# Side-chain changes in a nanobody against a STAS domain-containing protein

A loop phenylalanine is the only aromatic residue in this site on the target, a STAS domain-containing protein. Acidic residues accompany it in the loops, while the helices contribute arginines and a hydrophobic patch.

Target sequence: MTFFPTPHDLPECTLLGFPSEIDLSNADVVLVGALDVVDARRDRLRLLVLDLTRTHFMDSQGVRVIAGLRVRLPRPAQLRVAARPEGMASRVLELTGMRRDVPVYDNLAEAIES

Starting nanobody (VHH) sequence: QLQLQESGPGLVKPSETLSLTCTVSGGSVSDIDPFWSWIRQPPGKGLEWIGHIILGEITDYNPSLENRVTISVDTSKNQFSLKLSSVTAADTAVYYCARSVGRRSIRGNFDYRGQGTLVTVSS

Structure prediction before any mutation:
């Protein structure tokens, strides 16, 4: 789990790098780690960006991590996803219908700036 | 109860395409968690993983076969299929369809498997 500073250098925006592969073997660890970061920010968090641009494999377990974060993210914080348009993660998000629930952007810059 | 049944021709001529269908009952090929797999066992040899499909279209194939293999899903018939092109006598085997949870299908860890169907490649 990797953190990046935002372009605004504010604690209100957090970037979380997903692993290169996500499936049943690591989904719980990824979710718990992400929730620990969310909890550490508490009421200051306004934007959480999940960086899947380096995720080369994802099955339904990766989608469940995103869904779990969406449900547990305290308001008014927003959740956004960055995923490569030709990548497997982007296609899995499409096929499972997750794009209807969470905005997905082609790269990190767009996810942060939108 | 989930059941898998292979169907297709038992005899295929060299250079032609081997085509098999797996009919799923007691479950759905559209479920998002299962890996739907094809495996085979040539005479006197161990099981060989051919490939699998998830989410109706995301495939992974054995590198030794990938140039000749297509696995697909037909949700309207609750089936998934194998096509293996340009067959030779080396493709003679008992073919099985199978289901697993997770990527362990590559290692032969399946929770359901069909009875198998013998396909002979011969003139």
């Amino acid at each position: 789990m990797t953190f990046f500073p935002t372009p605004h250098d504010l604690p209100e925006c957090t970037l979380l790098g997903f692993p290169s592969e996500i499936d049943l073997s690591n989904a719980d660890v990824v979710l718990v780690g992400a929730l620990d970061v969310v909890d550490a920010r508490r009421d200051r968090l306004r934007l959480l960006v999940l960086d899947l641009t380096r995720t080369h494999f994802m099955d339904s377990q990766g989608v469940r991590v995103i869904a779990g974060l969406r449900v547990r993210l305290p308001r008014p914080a927003q959740l956004r996803v960055a995923a490569r348009p030709e990548g497997m993660a982007s296609r899995v998000l499409e096929l499972t219908g997750m794009r209807r629930d969470v905005p997905v952007y082609d790269n990190l810059a767009e996810a942060i700036e939108s | 109860q989930l059941q898998l049944q292979e169907s297709g021709p038992g005899l295929v001529k060299p250079s032609e395409t081997l085509s098999l269908t797996c009919t799923v009952s007691g479950g759905s090929v559209s479920d998002i968690d299962p890996f739907w797999s094809w495996i085979r066992q040539p005479p006197g040899k161990g099981l060989e993983w051919i490939g699998h499909i998830i989410l109706g279209e995301i495939t992974d194939y054995n590198p030794s076969l990938e140039n000749r293999v297509t696995i697909s899903v037909d949700t309207s018939k609750n089936q998934f299929s194998l096509k293996l092109s340009s067959v030779t006598a080396a493709d003679t085997a008992v073919y099985y369809c199978a289901r697993s949870v997770g990527r362990r299908s590559i290692r032969g860890n399946f929770d359901y498997r069909g009875q198998g169907t013998l396909v002979t490649v011969s003139s």

The complexes are all computed models, so every binding outcome is a prediction rather than a measurement. Numbering is sequential along each chain, not by an antibody scheme.

At the start, the binder's CDR1 meets target S60 and R64, CDR2 lies against target M88, R91, V92, L95 and T96, and CDR3 reaches target E21 and the phenylalanine, F57. Every change is in the binder, and each mutant is made from and compared with the best design so far, the parent sequence.

1. The F35A mutant is predicted to associate far less readily than the parent sequence. F35, in CDR1, only grazes target F57 and D59, yet with alanine the binder cannot be placed reliably. The ring may support the binding loops in a way its light contacts do not show.

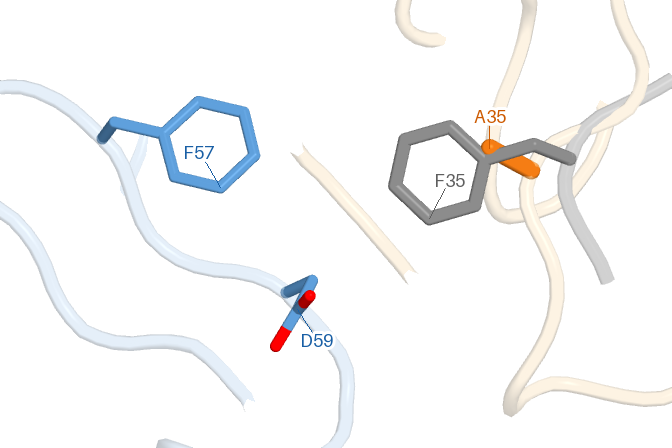
F35A beside target F57 and D59, with the old side chain gray, the new one orange and target residues blue. The close-ups each come from a single predicted structure, whose polar contacts are dashed; a bond that most other predictions lack is treated as absent in the text.

2. Predicted binding under L55S is severely impaired. L55, in CDR2, rests on target V92, L95 and T96, and the serine mutant finds no convincing orientation. A small polar group probably cannot cover this largely nonpolar helical surface.

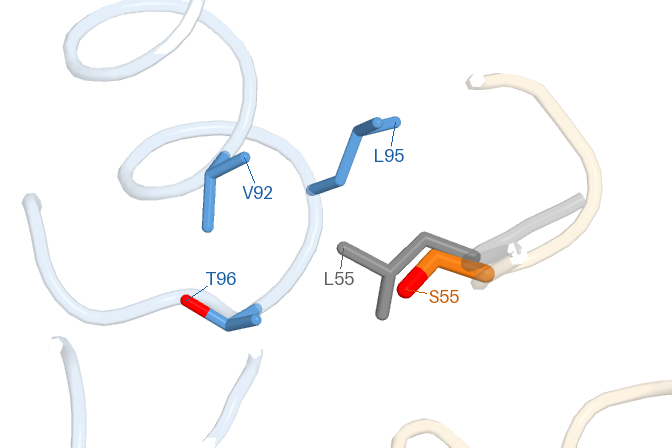
L55S laid onto the parent's pose, with target V92, L95 and T96.

3. Set against the parent sequence, L55T is far inferior in computed binding. Threonine offers more carbon than serine, but again no dependable complex forms. The target patch seems to need leucine's reach and hydrophobicity, and L55 stays.

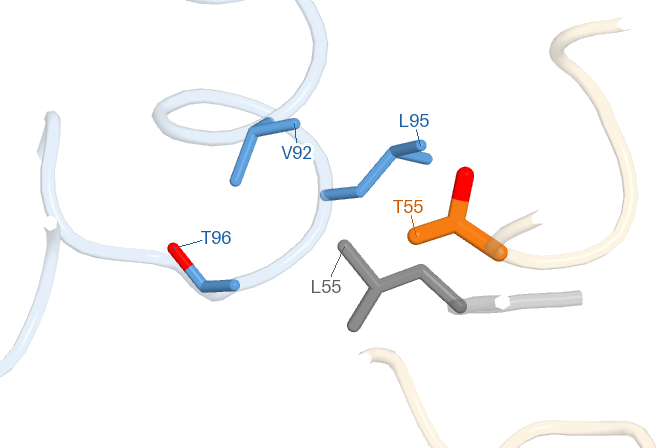
L55T with target V92, L95 and T96.

4. Binding after R103S is predicted to be much weaker. R103, in CDR3, forms a salt bridge with target E21 and lies against target F57. Serine gives up charge and length together and leaves the docking uncertain, so this mutant cannot tell us which matters.

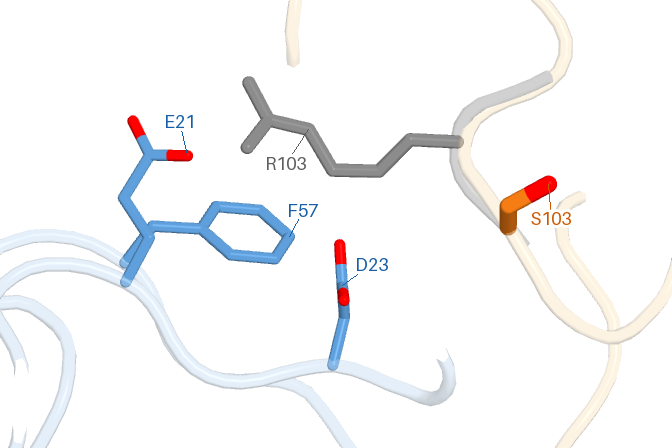
R103S with target E21, D23 and F57.

5. With E57M, expected binding goes down sharply. The binder's E57, in CDR2, pairs with target R91 while leaning on target L95. Methionine is about as long but yields no trustworthy pose, which points to the missing charge.

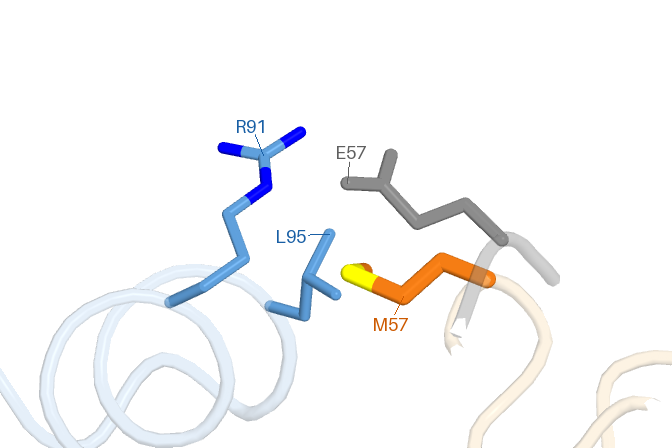
E57M laid onto the parent's pose, with target R91 and L95.

6. The R103K mutant is modelled to associate about as readily as the parent sequence. Lysine gives up arginine's contacts with target E21 and F57 and merely brushes target D23. There may be compensation: binder R104 takes over the E21 salt bridge and makes a backbone hydrogen bond to D23, while binder I54 meets F57. The parent keeps R103.

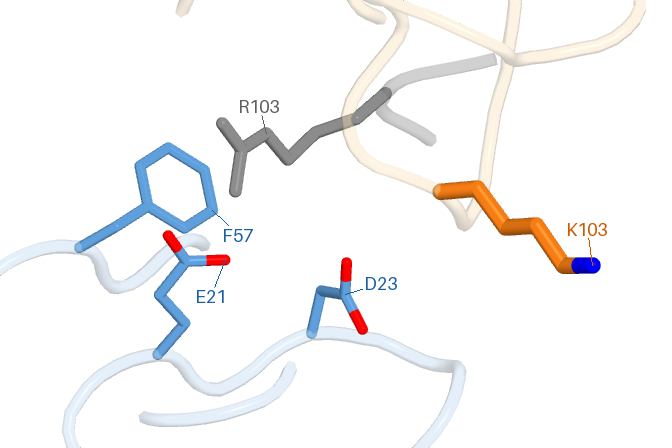
R103K with target E21, D23 and F57.

7. Under D60E, predicted binding is greatly improved. Aspartate at this CDR2 position has no lasting target contact, whereas glutamate reaches target F57. Binder I54 also settles against F57, and binder I58 against target R91. The extra methylene plausibly helps seat CDR2 while preserving its charge. D60E is carried forward.

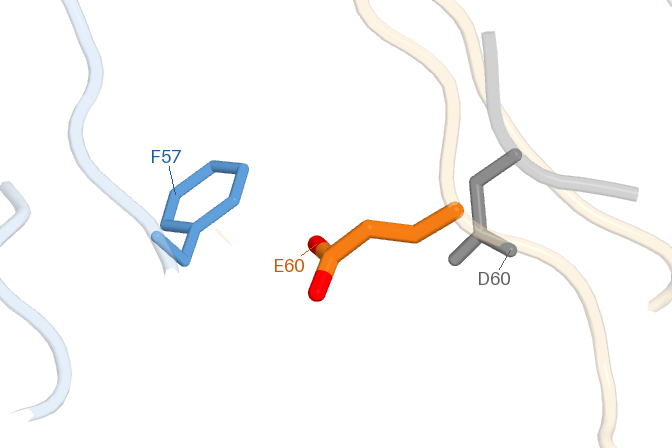
D60E with target F57.

8. Against this new parent sequence, E60I is computed to be a far inferior binder. Where glutamate lay against target F57, isoleucine gives no well-defined complex. Hydrophobicity alone is apparently not enough beside that ring; glutamate's reach, flexibility or charge may be needed.

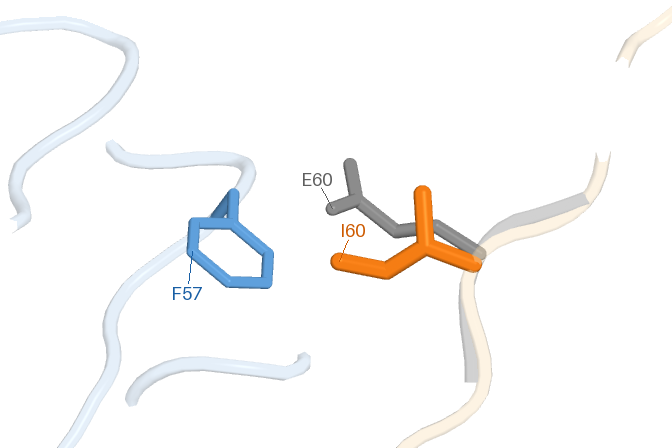
E60I laid onto the parent's pose, with target F57.

9. Modelled binding after E57I is much weaker. Isoleucine still touches target L95, but the salt bridge to target R91 is gone, as is a contact between binder R103 and target D23. Together with E57M, this argues that the carboxylate is what counts.

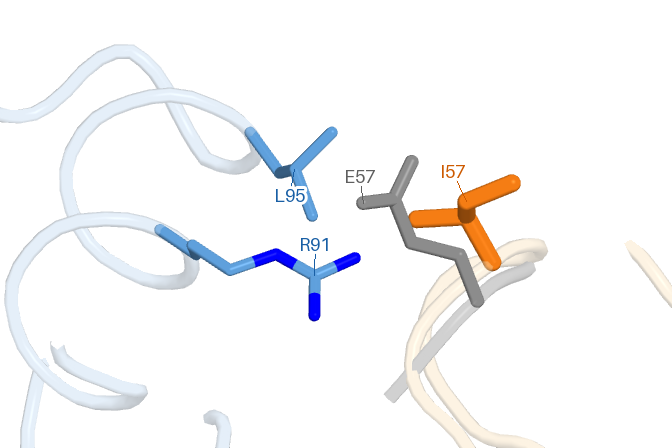
E57I with target R91 and L95.

10. With D33Q, predicted binding drops steeply. D33, in CDR1, hydrogen-bonds to target S60 and forms a salt bridge with target R64, while glutamine only skims target S60 and Q61. The longer, neutral amide probably has neither the charge nor the geometry for this spot.

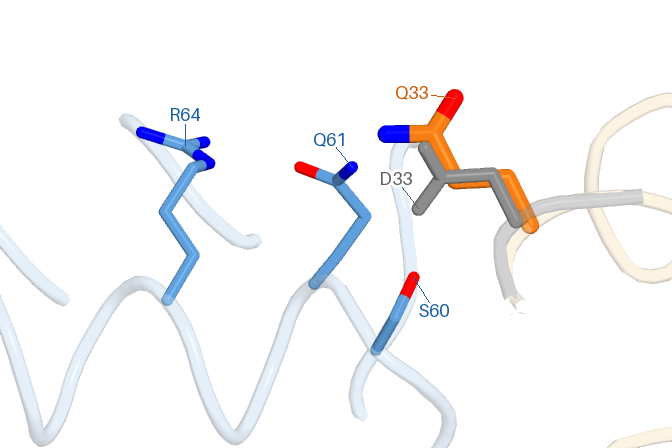
D33Q with target S60, Q61 and R64.

11. The F35L mutant is expected to associate about as readily as the parent sequence. F35 by now sits against target F57 and D59, which leucine touches only lightly. Binder I54 and R103 lose contact with target F57 and D23 respectively, while binder E60 and R103 gain packing against target M88 and E21. Unlike alanine, leucine seems bulky enough, but F35 is retained.

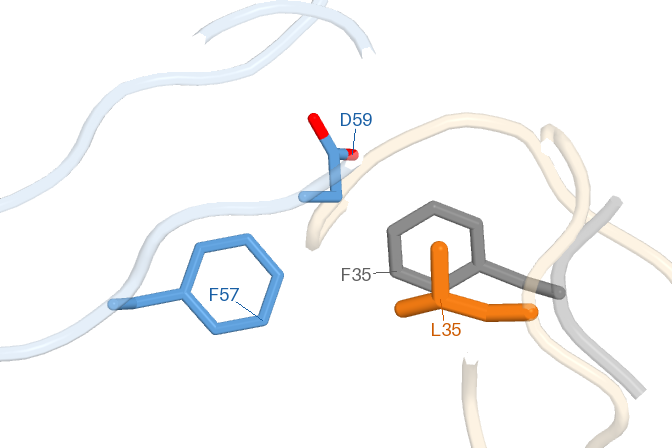
F35L with target F57 and D59.

12. Computed binding under I54Y is improved. Isoleucine at this CDR2 position contacts target F57 and D59. Tyrosine leaves F57, keeps D59 and hydrogen-bonds to the backbone of target S60. Binder L55 gains contact with target L95, while binder E60 and R103 come away from target F57 and D23. The new polar anchor may help outweigh those losses, and I54Y joins the parent sequence.

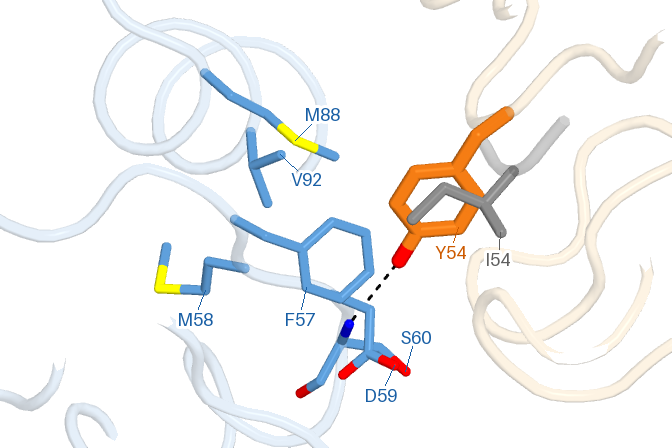
I54Y with target F57, M58, D59, S60, M88 and V92.

13. Set beside the parent sequence, I58L is essentially indistinguishable in predicted binding. The binder's I58, in CDR2, covers target M88, R91, V92 and L95, and leucine keeps all but V92. This surface appears to accept either aliphatic shape, and I58 stays.

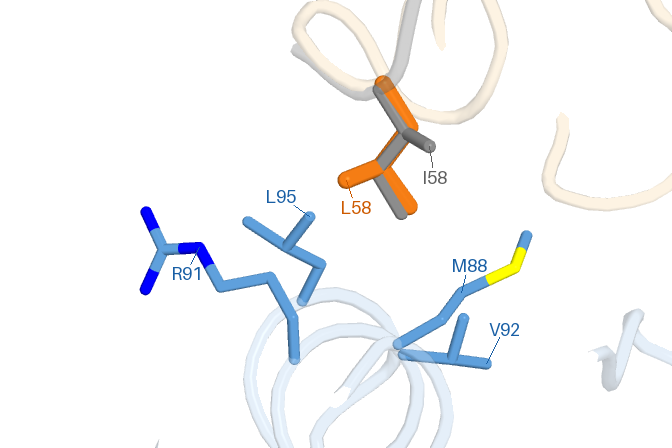
I58L with target M88, R91, V92 and L95.

14. Binding after F35Y is computed to be weaker. Tyrosine keeps the packing against target F57 and D59 and adds a hydrogen bond to D59, and binder I32 gains a backbone hydrogen bond to target S60. However, binder L55 loses target T96, and binder I58 loses target R91 and L95. Accommodating the hydroxyl may ease CDR2 off the helical patch.

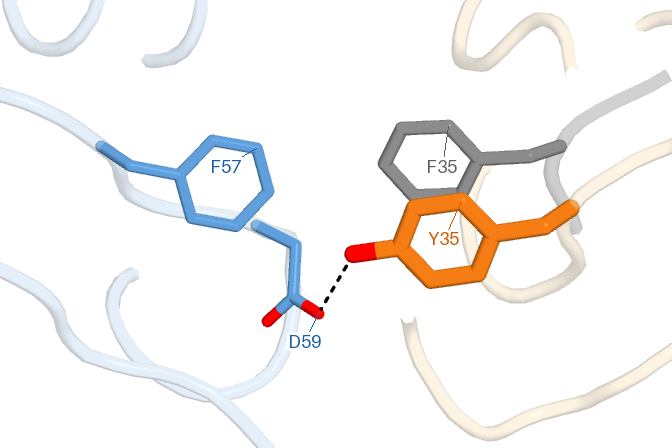
F35Y with target F57 and D59.

15. With P34L, modelled binding goes down. Neither residue at this CDR1 position holds a contact with the target, and binder E60 actually regains target F57, so the contacts do not explain the loss. Proline may set the loop's shape between binder D33 and F35.

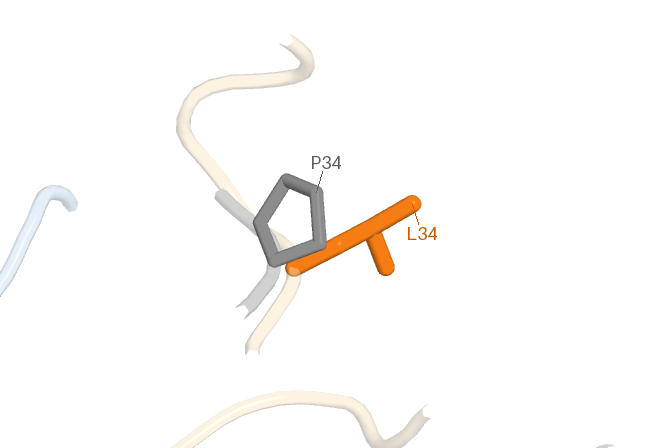
P34L, with no target residue near enough to draw.

16. The R107S mutant is predicted to associate about as readily as the parent sequence. Neither side chain at this CDR3 position engages the target consistently in this background, which fits the neutral result. R107 remains.

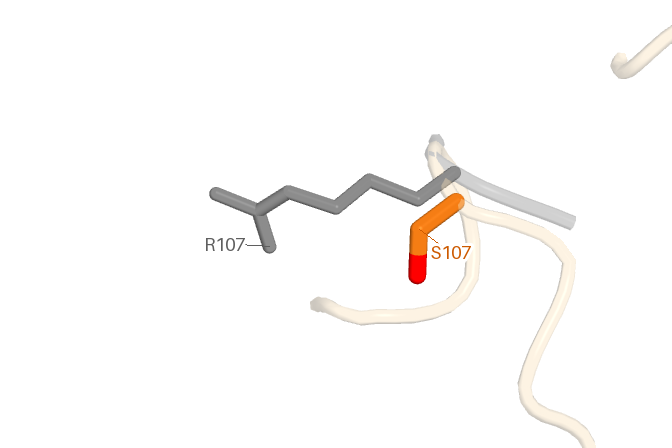
R107S, with no target residue near enough to draw.

17. Under R103M, expected binding is improved. Methionine forfeits the salt bridge to target E21 but lies against both E21 and target F57, with a backbone hydrogen bond to target D23. Binder F35 and Y54 also gain target M88, and Y54 reaches target V92. With serine failing and lysine tolerated, a long side chain seems to matter more than charge. R103M is carried forward.

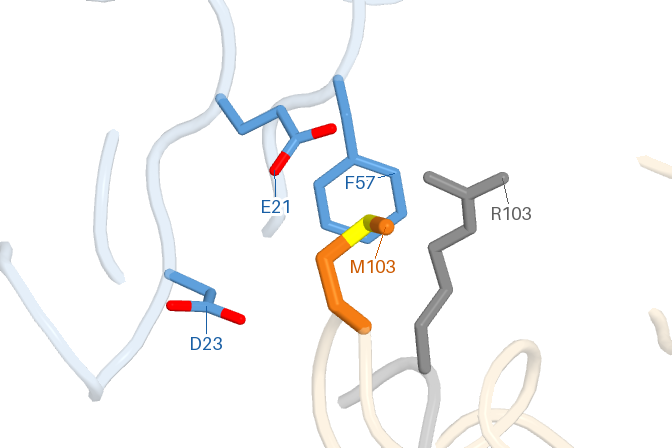
R103M with target E21, D23 and F57.

18. Compared with that parent sequence, F35M is far inferior in predicted binding. Methionine holds target F57 and D59 but loses target M88. Binder Y54 also leaves M88 for F57, and its hydrogen bond moves from the backbone of target S60 to that of target M58. Binder I32 loses target S60, although binder E60 regains target F57. A flexible chain may support its neighbours less well than phenylalanine or branched leucine, though leucine was tried in an earlier background.

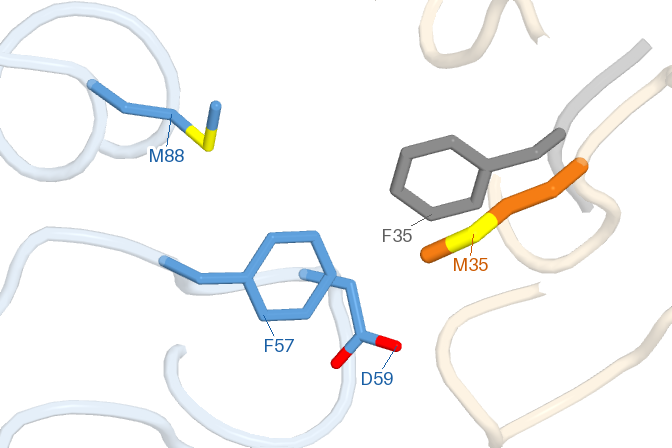
F35M with target F57, D59 and M88.

The best design overall is D60E+I54Y+R103M, which has a confidently modelled interface and is predicted to bind far better than the start.

Final sequence: QLQLQESGPGLVKPSETLSLTCTVSGGSVSDIDPFWSWIRQPPGKGLEWIGHIYLGEITEYNPSLENRVTISVDTSKNQFSLKLSSVTAADTAVYYCARSVGMRSIRGNFDYRGQGTLVTVSS

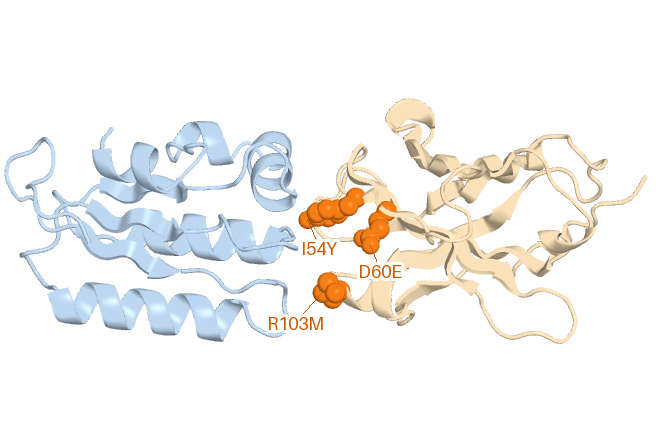
The final complex, with the target pale blue, the binder pale orange and the D60E+I54Y+R103M side chains as orange spheres.

On the target's helices, the predictions favor hydrophobic packing flanked by charge pairs. Binder L55 covers target V92, L95 and T96, and isoleucine or leucine at binder position 58 extends the cover to target M88. Binder D33 and E57 pair with target R64 and R91 respectively.

Around target F57 and D59, they favor phenylalanine at binder position 35 (leucine was tolerated), a tyrosine at 54 that reaches the target backbone, and a long side chain at 103, with methionine the best of those tried. Binder E60 and P34 are also preferred, although neither has a steady target contact in the final model. Binder R107 pairs with target E21 in that model, so its earlier tolerance of serine may no longer hold.

The predictions disfavor small polar residues at binder position 55, loss of the acid at 33 or 57, serine at 103, aspartate or isoleucine at 60, leucine at 34, and alanine, methionine or tyrosine at 35.